Target, type II toxin-antitoxin system YoeB family toxin from Lactiplantibacillus (possibly one domain of it): MIFESLDEIEKLPVKYQVIPYKKVVTKDLPKLDRLNLRSDFDEIVEILRRKPQAHLRHNEKLSGYTSQGQRSMRINQKHRVVFSIGKTEVFIWSAWGHYTKR
Starting binder, a nanobody, with both chains numbered sequentially as shown: QVQLVESGGGLVQAGGSLRLSCAASGSDFRLYNMGWYRQAPGKQRELVAAITSGGRIKYADSVKGRFTLSRDNAKNTVYLQMNSLKPEDTAVYYCNVKFFGDYWGQGTQVTVSS

Structure prediction before any mutation:
């Protein structure tokens, strides 16, 4: 198994359009800014637009009946980005709080 | 979609000053991370100065003390004041917005003659 790094991911071509849910833009992102977590979020976006399956930031599949294809990446110990991978898009559903189950 | 309009480039003598402007479209301007990058012929694009949505600013070491980045949220614009210009500052300067991806301007030429 080859360890993936952000440096290697950032060399990959952009393949996905990242599309945030409205609350991510209007509520979650301003809160992340106030906590100085914006850079961690921006790093996740760079990963998502290139290789959303990358084994970085504790990328893991979510469980539960709303979890069809949903995954999460860790911003920090408290907050995670919840996303799903489409054909040419990555949808961000949440960037605040700790996922448990859907 | 973010559109960027750069202005203020040109030819200037060493020791002179220029002010670059970048106006960004969109109602989410307050959430944009913005910056200036530059690229000289045959070289890779490099960061010059960046300002986060929260107002934190960083500069490349080569421009600290000479360049000043500011943002005007009422005009959706960032400014790069470039003082004490040197021939090595000659490059195409690109405005950048980070907001769920990267948006780039067309670039504005800055040429510093000795």

Every structure and every change in binding described here is computed by a model; none of it has been measured.

Q: Would you be able to tell me whether K98E + D102N, two substitutions in CDR3, damages the interface between this nanobody and the toxin?

A: Yes, binding is predicted to suffer badly, and the starting design remains the incumbent. In that design, the binder's Lys98 makes only slight contact with the target's Arg38. The binder's Asp102 forms a salt bridge with the target's Arg49 but also sits close to Glu46, which carries the same negative charge. With Glu98 and Asn102 in place, the model no longer finds a placement it trusts, so there are no new contacts to read. Asn102 is uncharged and cannot keep the salt bridge, which may contribute, but the two substitutions arrive together and neither can be blamed alone.

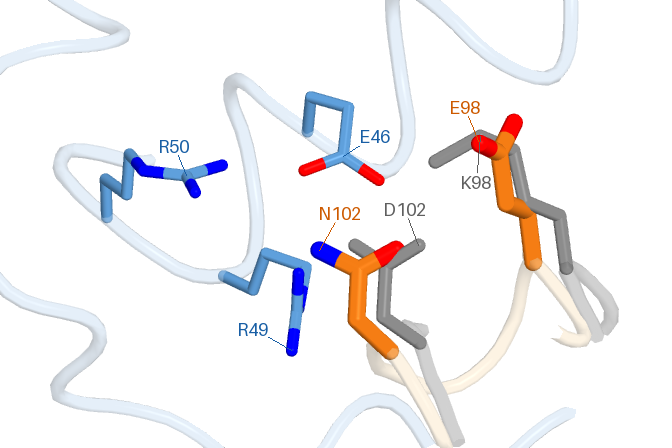
Close-up of K98E + D102N laid onto the earlier design's pose, with the old side chains in gray, the new ones in orange and the target's Glu46, Arg49 and Arg50 in blue. The close-ups each come from a single predicted structure, whose polar contacts are dashed; only those that persist from model to model count as bonds in the text.

Q: We would like to know, if possible, whether the S53E design, altered in CDR2, should be considered a downgrade from the incumbent.

A: Yes, a severe downgrade by prediction, so the incumbent stays. Its Ser53 is a small polar residue that hydrogen-bonds to the target's Asp33 and Arg38. Once Glu53 replaces it, the modelled complex loses its well-defined arrangement. A likely reason is charge: glutamate brings a negative group towards Asp33, which is negative too, and the nearby Arg38 apparently does not make up for it.

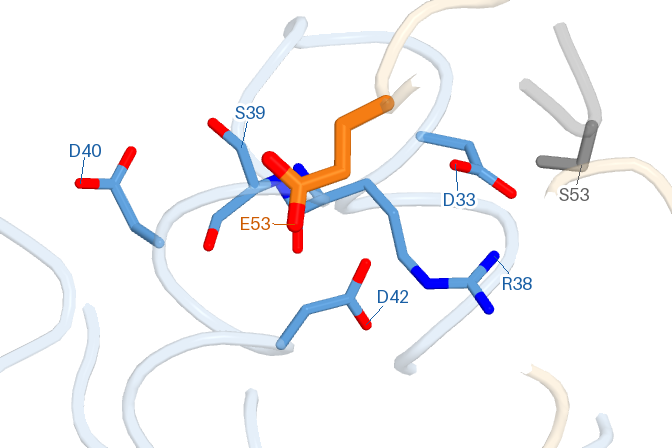
Close-up of S53E laid onto the earlier design's pose, with the target's Asp33, Arg38, Ser39, Asp40 and Asp42.

Q: Is the L31K design, with its substitution in CDR1, worse at binding the target than the incumbent?

A: Yes, it is predicted to be much worse, and the incumbent is kept. Leu31 rests against the target's Pro30, while its backbone hydrogen-bonds to Arg38. With Lys31 the model cannot settle on how the two proteins meet. Lysine swaps a greasy side chain for a positively charged one beside a target arginine, so lost hydrophobic contact and charge repulsion are both plausible causes.

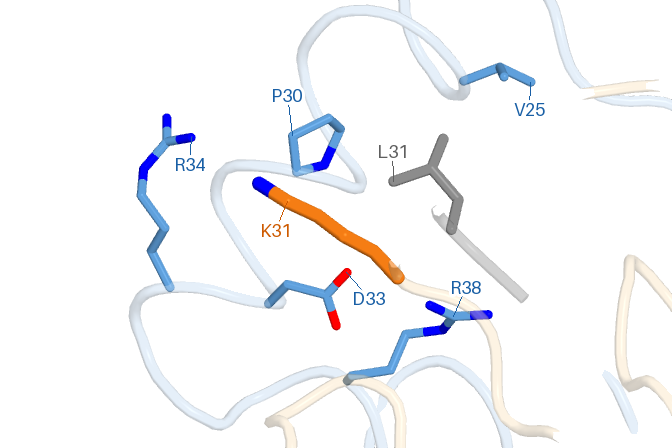
Close-up of L31K laid onto the earlier design's pose, with the target's Val25, Pro30, Asp33, Arg34 and Arg38.

Q: Would it be possible for you to tell me how binding shifts, if at all, with the L31F + F99W design, which changes CDR1 and CDR3 together?

A: It shifts sharply downward in the prediction, and the incumbent holds its place. There, Leu31 lies against the target's Pro30 and its backbone bonds to Arg38, while Phe99 lightly touches Val25, Leu29 and Arg38. Both replacements stay hydrophobic, yet the binding arrangement becomes uncertain. Phenylalanine and tryptophan are each bulkier than what they replace, so crowding is possible. The pair does not reveal which substitution matters more.

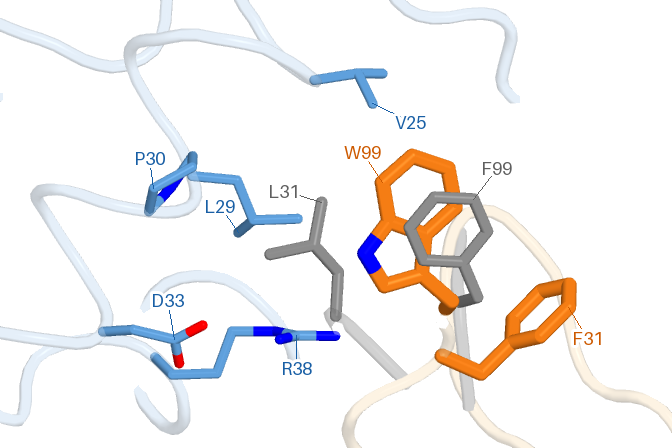
Close-up of L31F + F99W laid onto the earlier design's pose, with the target's Val25, Leu29, Pro30, Asp33 and Arg38.

Q: Does S53L, in CDR2, reduce the binder's affinity for the target?

A: Yes, it is expected to reduce it greatly, and the incumbent is unchanged. Ser53 supplies hydrogen bonds to the target's Asp33 and Arg38. Leu53 leaves the model without a dependable pose. Leucine's side chain cannot hydrogen-bond, so it probably leaves those two charged target residues without a polar partner.

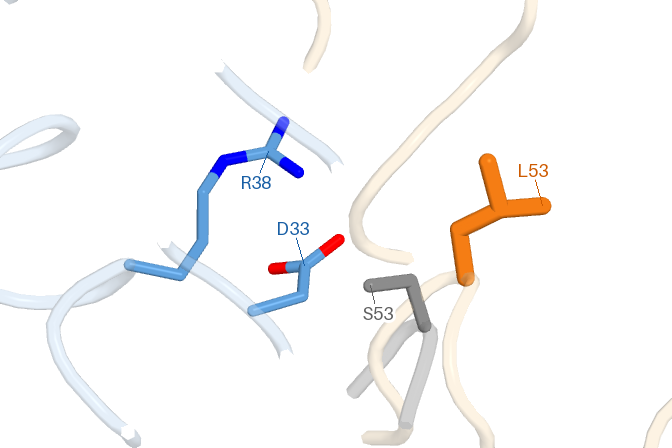
Close-up of S53L, with the target's Asp33 and Arg38.

Q: Can I order D102G, a single substitution in CDR3, without worrying about losing binding?

A: No, binding is predicted to drop steeply, and Asp102 stays in the incumbent. That aspartate has a mixed role, bridging to the target's Arg49 while sitting near the like-charged Glu46. Gly102 removes the helpful and the unfavorable charge contact at once, and no reliable arrangement emerges. Glycine has no side chain to offer the target, which may matter, but the contacts do not settle the cause.

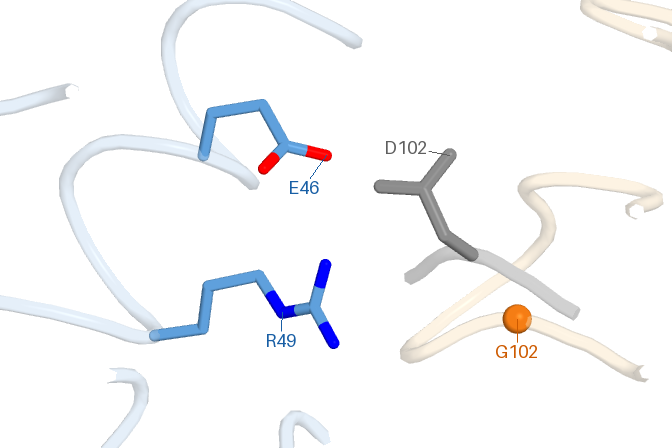
Close-up of D102G, with the target's Glu46 and Arg49.

Q: Would you be able to tell me whether K98A, in CDR3, damages the interface between this binder and the target?

A: Yes, the computed binding suffers heavily, so the incumbent keeps Lys98. This lysine has only a faint contact with the target's Arg38, yet with Ala98 the model loses confidence in the whole arrangement. Alanine is shorter and uncharged. Such a slight contact does not explain so large a loss, and the reason remains open.

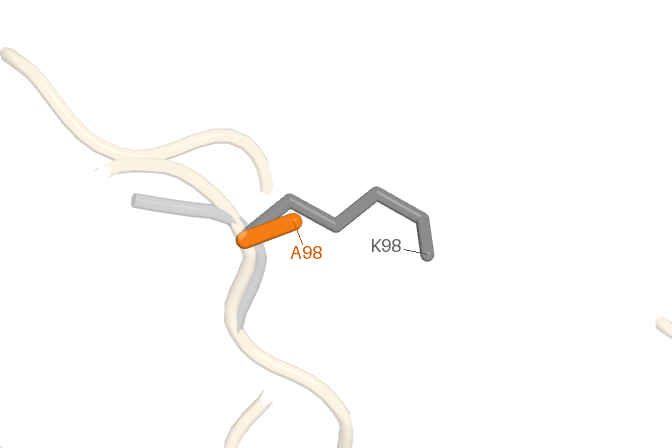
Close-up of K98A laid onto the earlier design's pose, with no target residue close enough to be drawn.

Q: We would like to know, if possible, whether the L31M design, altered in CDR1, should be considered a downgrade from the incumbent.

A: Yes, a large downgrade is predicted, and Leu31 is retained. In the incumbent it sits against the target's Pro30, with a backbone hydrogen bond to Arg38. Methionine is also hydrophobic and not very different in size, but with Met31 the pose is no longer trustworthy. The contacts do not explain why so mild a substitution costs so much; they suggest only that being greasy is not enough here.

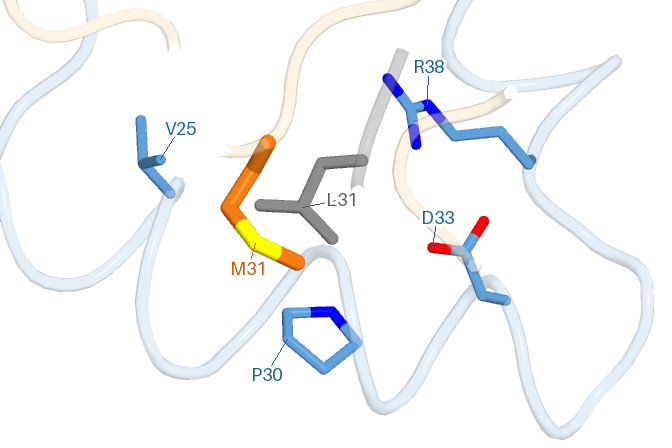
Close-up of L31M, with the target's Val25, Pro30, Asp33 and Arg38.

Q: Is the F99E design, with its substitution in CDR3, worse at binding the target than the incumbent?

A: Yes, it is modelled as far worse, and the incumbent carries on with Phe99. That aromatic ring makes light contact with the target's Val25, Leu29 and Arg38. Glu99 gives no clear binding arrangement. A charged side chain is a poor match for the hydrophobic Val25 and Leu29, which probably outweighs any attraction to Arg38.

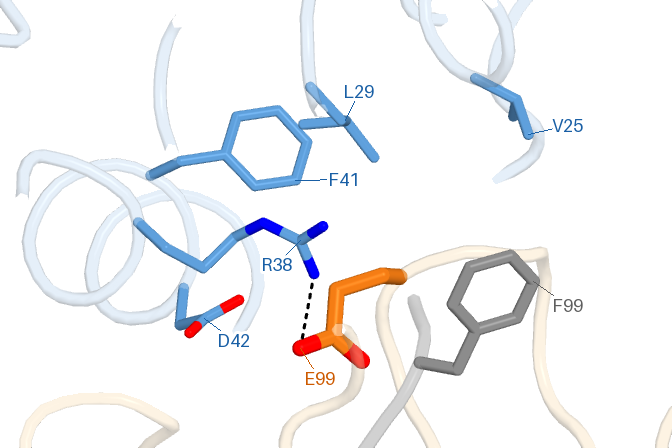
Close-up of F99E, with the target's Val25, Leu29, Arg38, Phe41 and Asp42.

Q: Would it be possible for you to tell me how binding shifts, if at all, with the S53N design, changed in CDR2?

A: It shifts strongly downward by prediction, and Ser53 remains in the incumbent, bonded to the target's Asp33 and Arg38. Asn53 is uncharged and could in principle hydrogen-bond as well, but the model finds no convincing pose for it. Asparagine is larger than serine, so limited space is one possible reason; polarity alone evidently does not suffice.

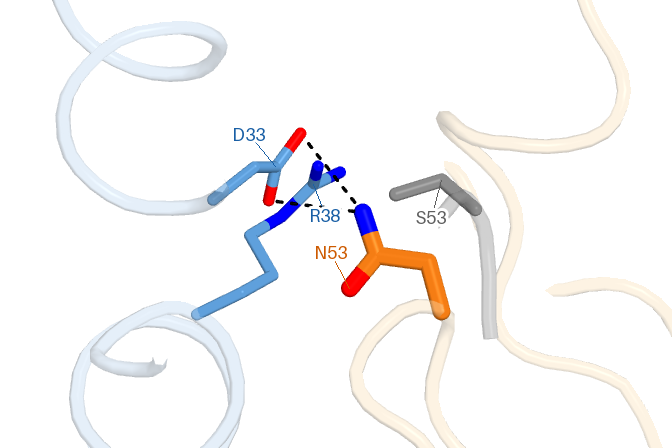
Close-up of S53N, with the target's Asp33 and Arg38.

Q: Does N33D, in CDR1, reduce the binder's affinity for the target?

A: Yes, a large reduction is predicted, and the incumbent keeps Asn33. That residue hydrogen-bonds to the target's Asp42. Asp33 of the binder is almost the same size as asparagine but negatively charged, and with it the modelled interface loses definition. Repulsion between two aspartates is the likely problem.

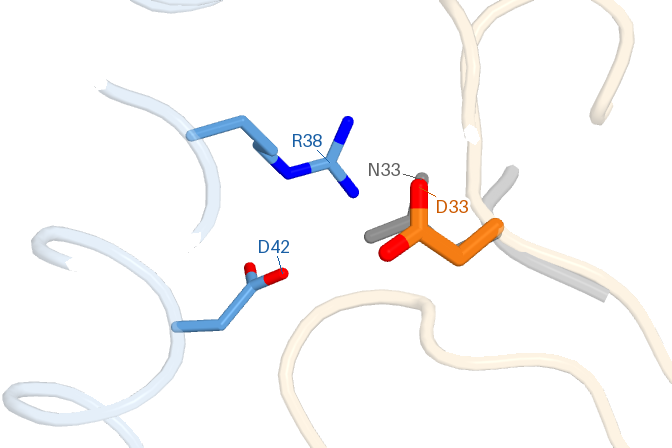
Close-up of N33D laid onto the earlier design's pose, with the target's Arg38 and Asp42.

Q: Can I order F99W + F100Y, two neighboring substitutions in CDR3, without worrying about losing binding?

A: No, binding is expected to fall dramatically, and the incumbent keeps both phenylalanines. Phe99 lightly touches the target's Val25, Leu29 and Arg38. Phe100 is buried more deeply, against Pro20, Val24, Val25, Leu29, Phe41 and Ile92. With Trp99 and Tyr100 the complex has no dependable pose. Tyrosine adds a polar hydroxyl in a greasy setting and tryptophan adds bulk; either could hurt, and the pair cannot separate them.

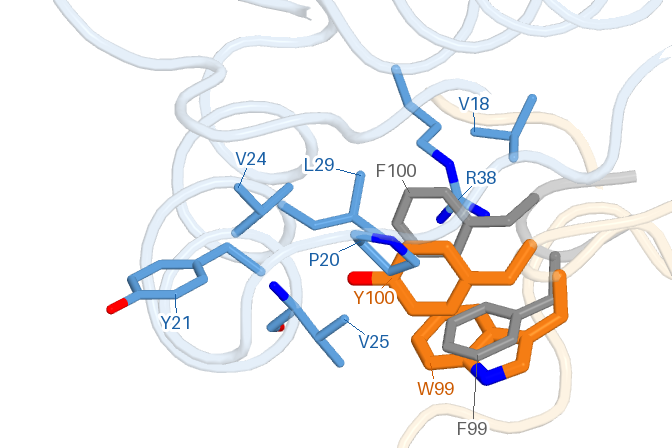
Close-up of F99W + F100Y laid onto the earlier design's pose, with the target's Val18, Pro20, Tyr21, Val24, Val25, Leu29 and Arg38.

Q: Would you be able to tell me whether D102S, in CDR3, damages the interface between this binder and the target?

A: No, it is predicted to benefit binding, and it becomes the incumbent. Asp102's salt bridge to the target's Arg49 disappears, as does its like-charge contact with Glu46; the backbone of Ser102 now hydrogen-bonds to both. Elsewhere, the binder's Arg56 gains a hydrogen bond to Asn36, Lys98 settles against Asp42, and Asn33 moves from bonding Asp42 to resting on Arg38. In exchange, Leu31 loses Pro30 and Ser53 loses its bond to Arg38. Relief from the repulsion near Glu46 may help, but D102G removes that charge too and fares badly, so it cannot be the whole story.

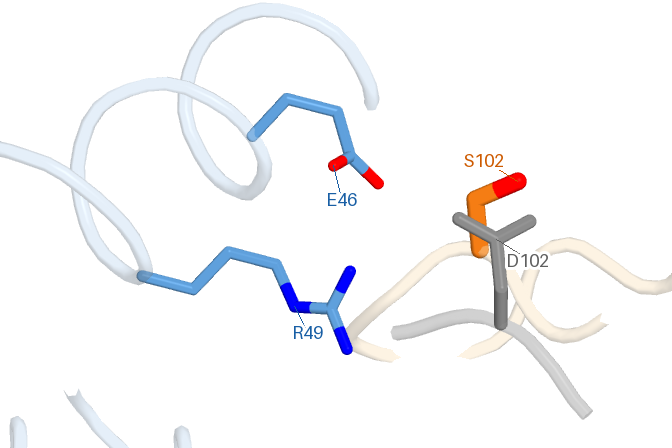
Close-up of D102S, with the target's Glu46 and Arg49.

Q: We would like to know, if possible, whether the S53T design, altered in CDR2, should be considered a downgrade from the incumbent, which now carries Ser102.

A: Yes, a marked downgrade in the computed ranking, so the Ser102 design stays in front. Its Ser53 hydrogen-bonds to the target's Asp33. Thr53 keeps a hydroxyl and adds only a methyl group, yet the model cannot place the complex with confidence. The extra bulk may be unwelcome, though the contacts do not prove it.

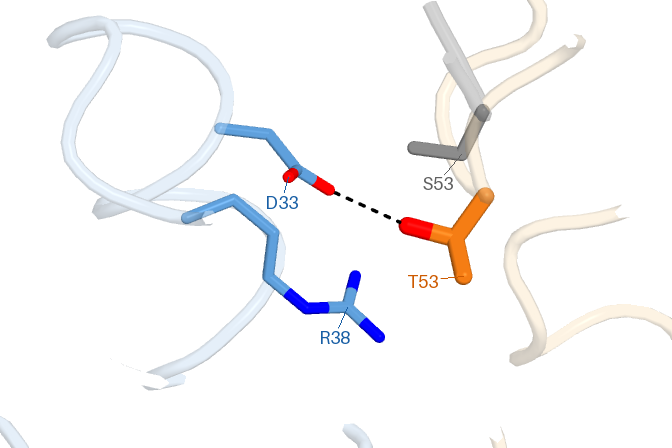
Close-up of S53T, with the target's Asp33 and Arg38.

Q: Is the N33E design, with its substitution in CDR1, worse at binding the target than the incumbent?

A: Yes, it is predicted to be much worse, and the incumbent is retained. Asn33 now lies against the target's Arg38. Glu33 might seem a natural partner for that arginine, but no well-defined pose results. The target's Asp33 and Asp42 are also close by, so a negative charge is probably repelled here, in keeping with the result for N33D.

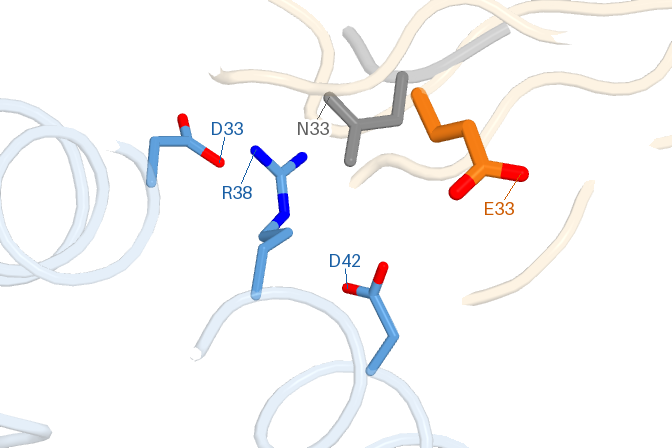
Close-up of N33E laid onto the earlier design's pose, with the target's Asp33, Arg38 and Asp42.

Q: Would it be possible for you to tell me how binding shifts, if at all, with the N33H design, changed in CDR1?

A: It shifts upward by prediction, and His33 joins Ser102 in the new incumbent. Where Asn33 only rests against the target's Arg38, His33 keeps that contact and adds hydrogen bonds to both Asp33 and Arg38. Histidine is polar, aromatic and free of negative charge, which plausibly suits this mixed-charge spot better than the two acidic residues do.

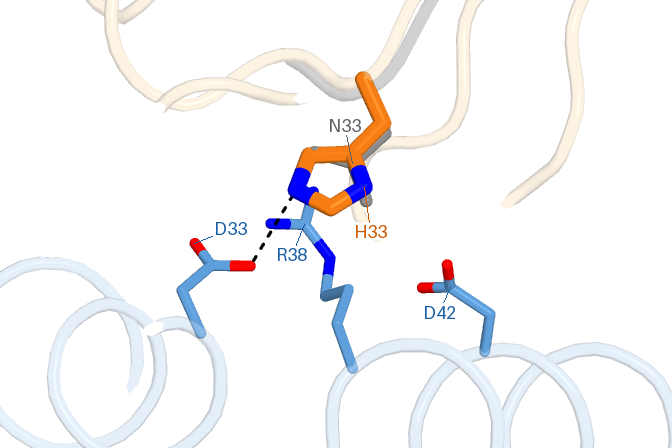
Close-up of N33H, with the target's Asp33, Arg38 and Asp42.

Q: Does D28H + G54N, which joins a CDR1 substitution to one in CDR2, reduce the binder's affinity for the target?

A: No, it is predicted to raise it, and both substitutions enter the incumbent. Asp28 has only a glancing contact with the target's Val25, whereas His28 sits firmly against it. Gly54 has no lasting contact, and Asn54 gains just a faint one with Asp33 and Arg34. An uncharged or aromatic face probably suits Val25 better than an aspartate. Still, the two changes come together, so their shares of the gain are unknown.

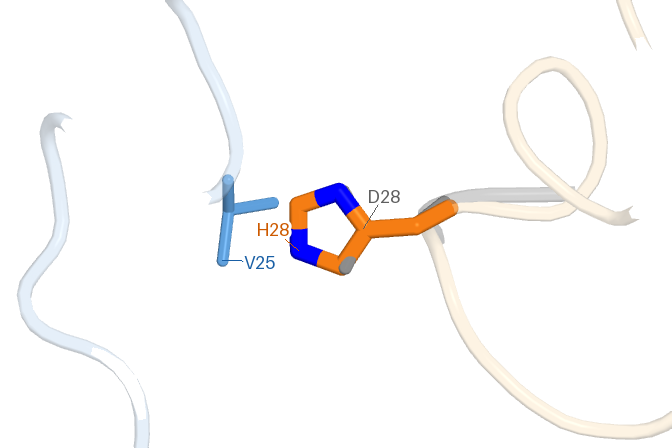
Close-up of D28H, with the target's Val25.

Q: Can I order S53P + R56K, both in CDR2, without worrying about losing binding?

A: No, binding is predicted to drop, plainly though less drastically than in the designs that lose their pose, and the incumbent stands. Ser53's hydrogen bond to the target's Asp33 gives way to simple contact from Pro53, whose side chain cannot hydrogen-bond. Arg56's hydrogen bond to Asn36 fades to a light touch from Lys56. Further off, His33 loses its bonds to Asp33 and Arg38, and Tyr103 loses its contact with Arg49. Fewer polar links probably explain the decline, but the pair does not show which substitution starts it.

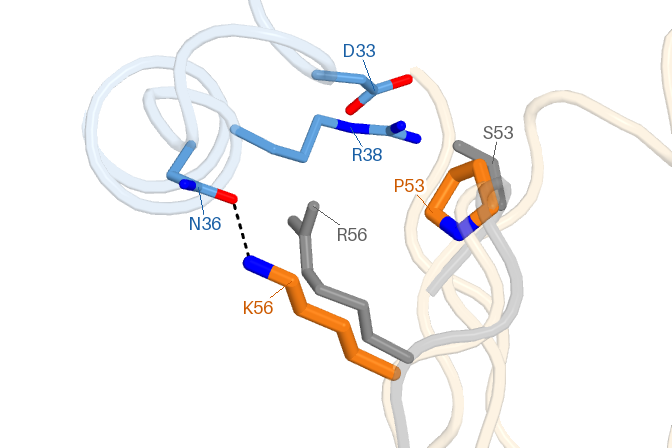
Close-up of S53P + R56K, with the target's Asp33, Asn36 and Arg38.

The best design overall carries D28H + N33H + G54N + D102S, and its predicted binding is far better than that of the starting design: QVQLVESGGGLVQAGGSLRLSCAASGSHFRLYHMGWYRQAPGKQRELVAAITSNGRIKYADSVKGRFTLSRDNAKNTVYLQMNSLKPEDTAVYYCNVKFFGSYWGQGTQVTVSS

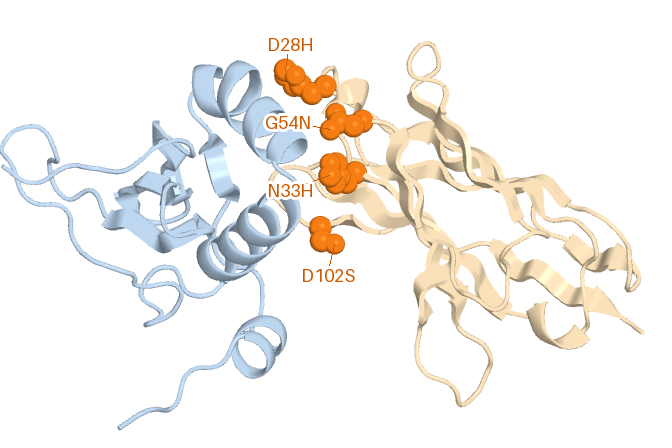
The whole final complex, with the target in pale blue, the binder in pale orange and the side chains that differ from the start as orange spheres.

Q: What does this target want from a binder?

A: The predictions favor a greasy core ringed by well-chosen polar contacts. At the core, the binder's Phe100 fills a pocket lined by Val18, Pro20, Val24, Val25, Leu29 and Phe41, with Phe99 alongside on Val25 and Leu29. Keep both aromatic: a charge at 99 is predicted to be very costly, while tryptophan at 99 and tyrosine at 100 fail only in combinations, so their separate effects are unknown. Keep leucine at 31, since lysine and even methionine fare badly there.

Around that core, position 53 favors a small serine bonded to Asp33. Every replacement tried is larger and does worse, although proline is tested only alongside R56K. Position 33 favors histidine, which reaches Asp33 and Arg38; avoid acidic residues there. Position 102 favors serine over aspartate or glycine, with its backbone bonding to Glu46. Lys98 is worth keeping, as alanine is predicted to be harmful, and in the final design it lies against Asp42. Arg56, bonded to Asn36, also looks worth keeping, though its only replacement is tested in a pair. Histidine at 28, against Val25, and asparagine at 54 are favored together, with their separate value unsettled.

Above all, avoid placing negative charge near Asp33 and Asp42, and do not assume that a conservative substitution is safe.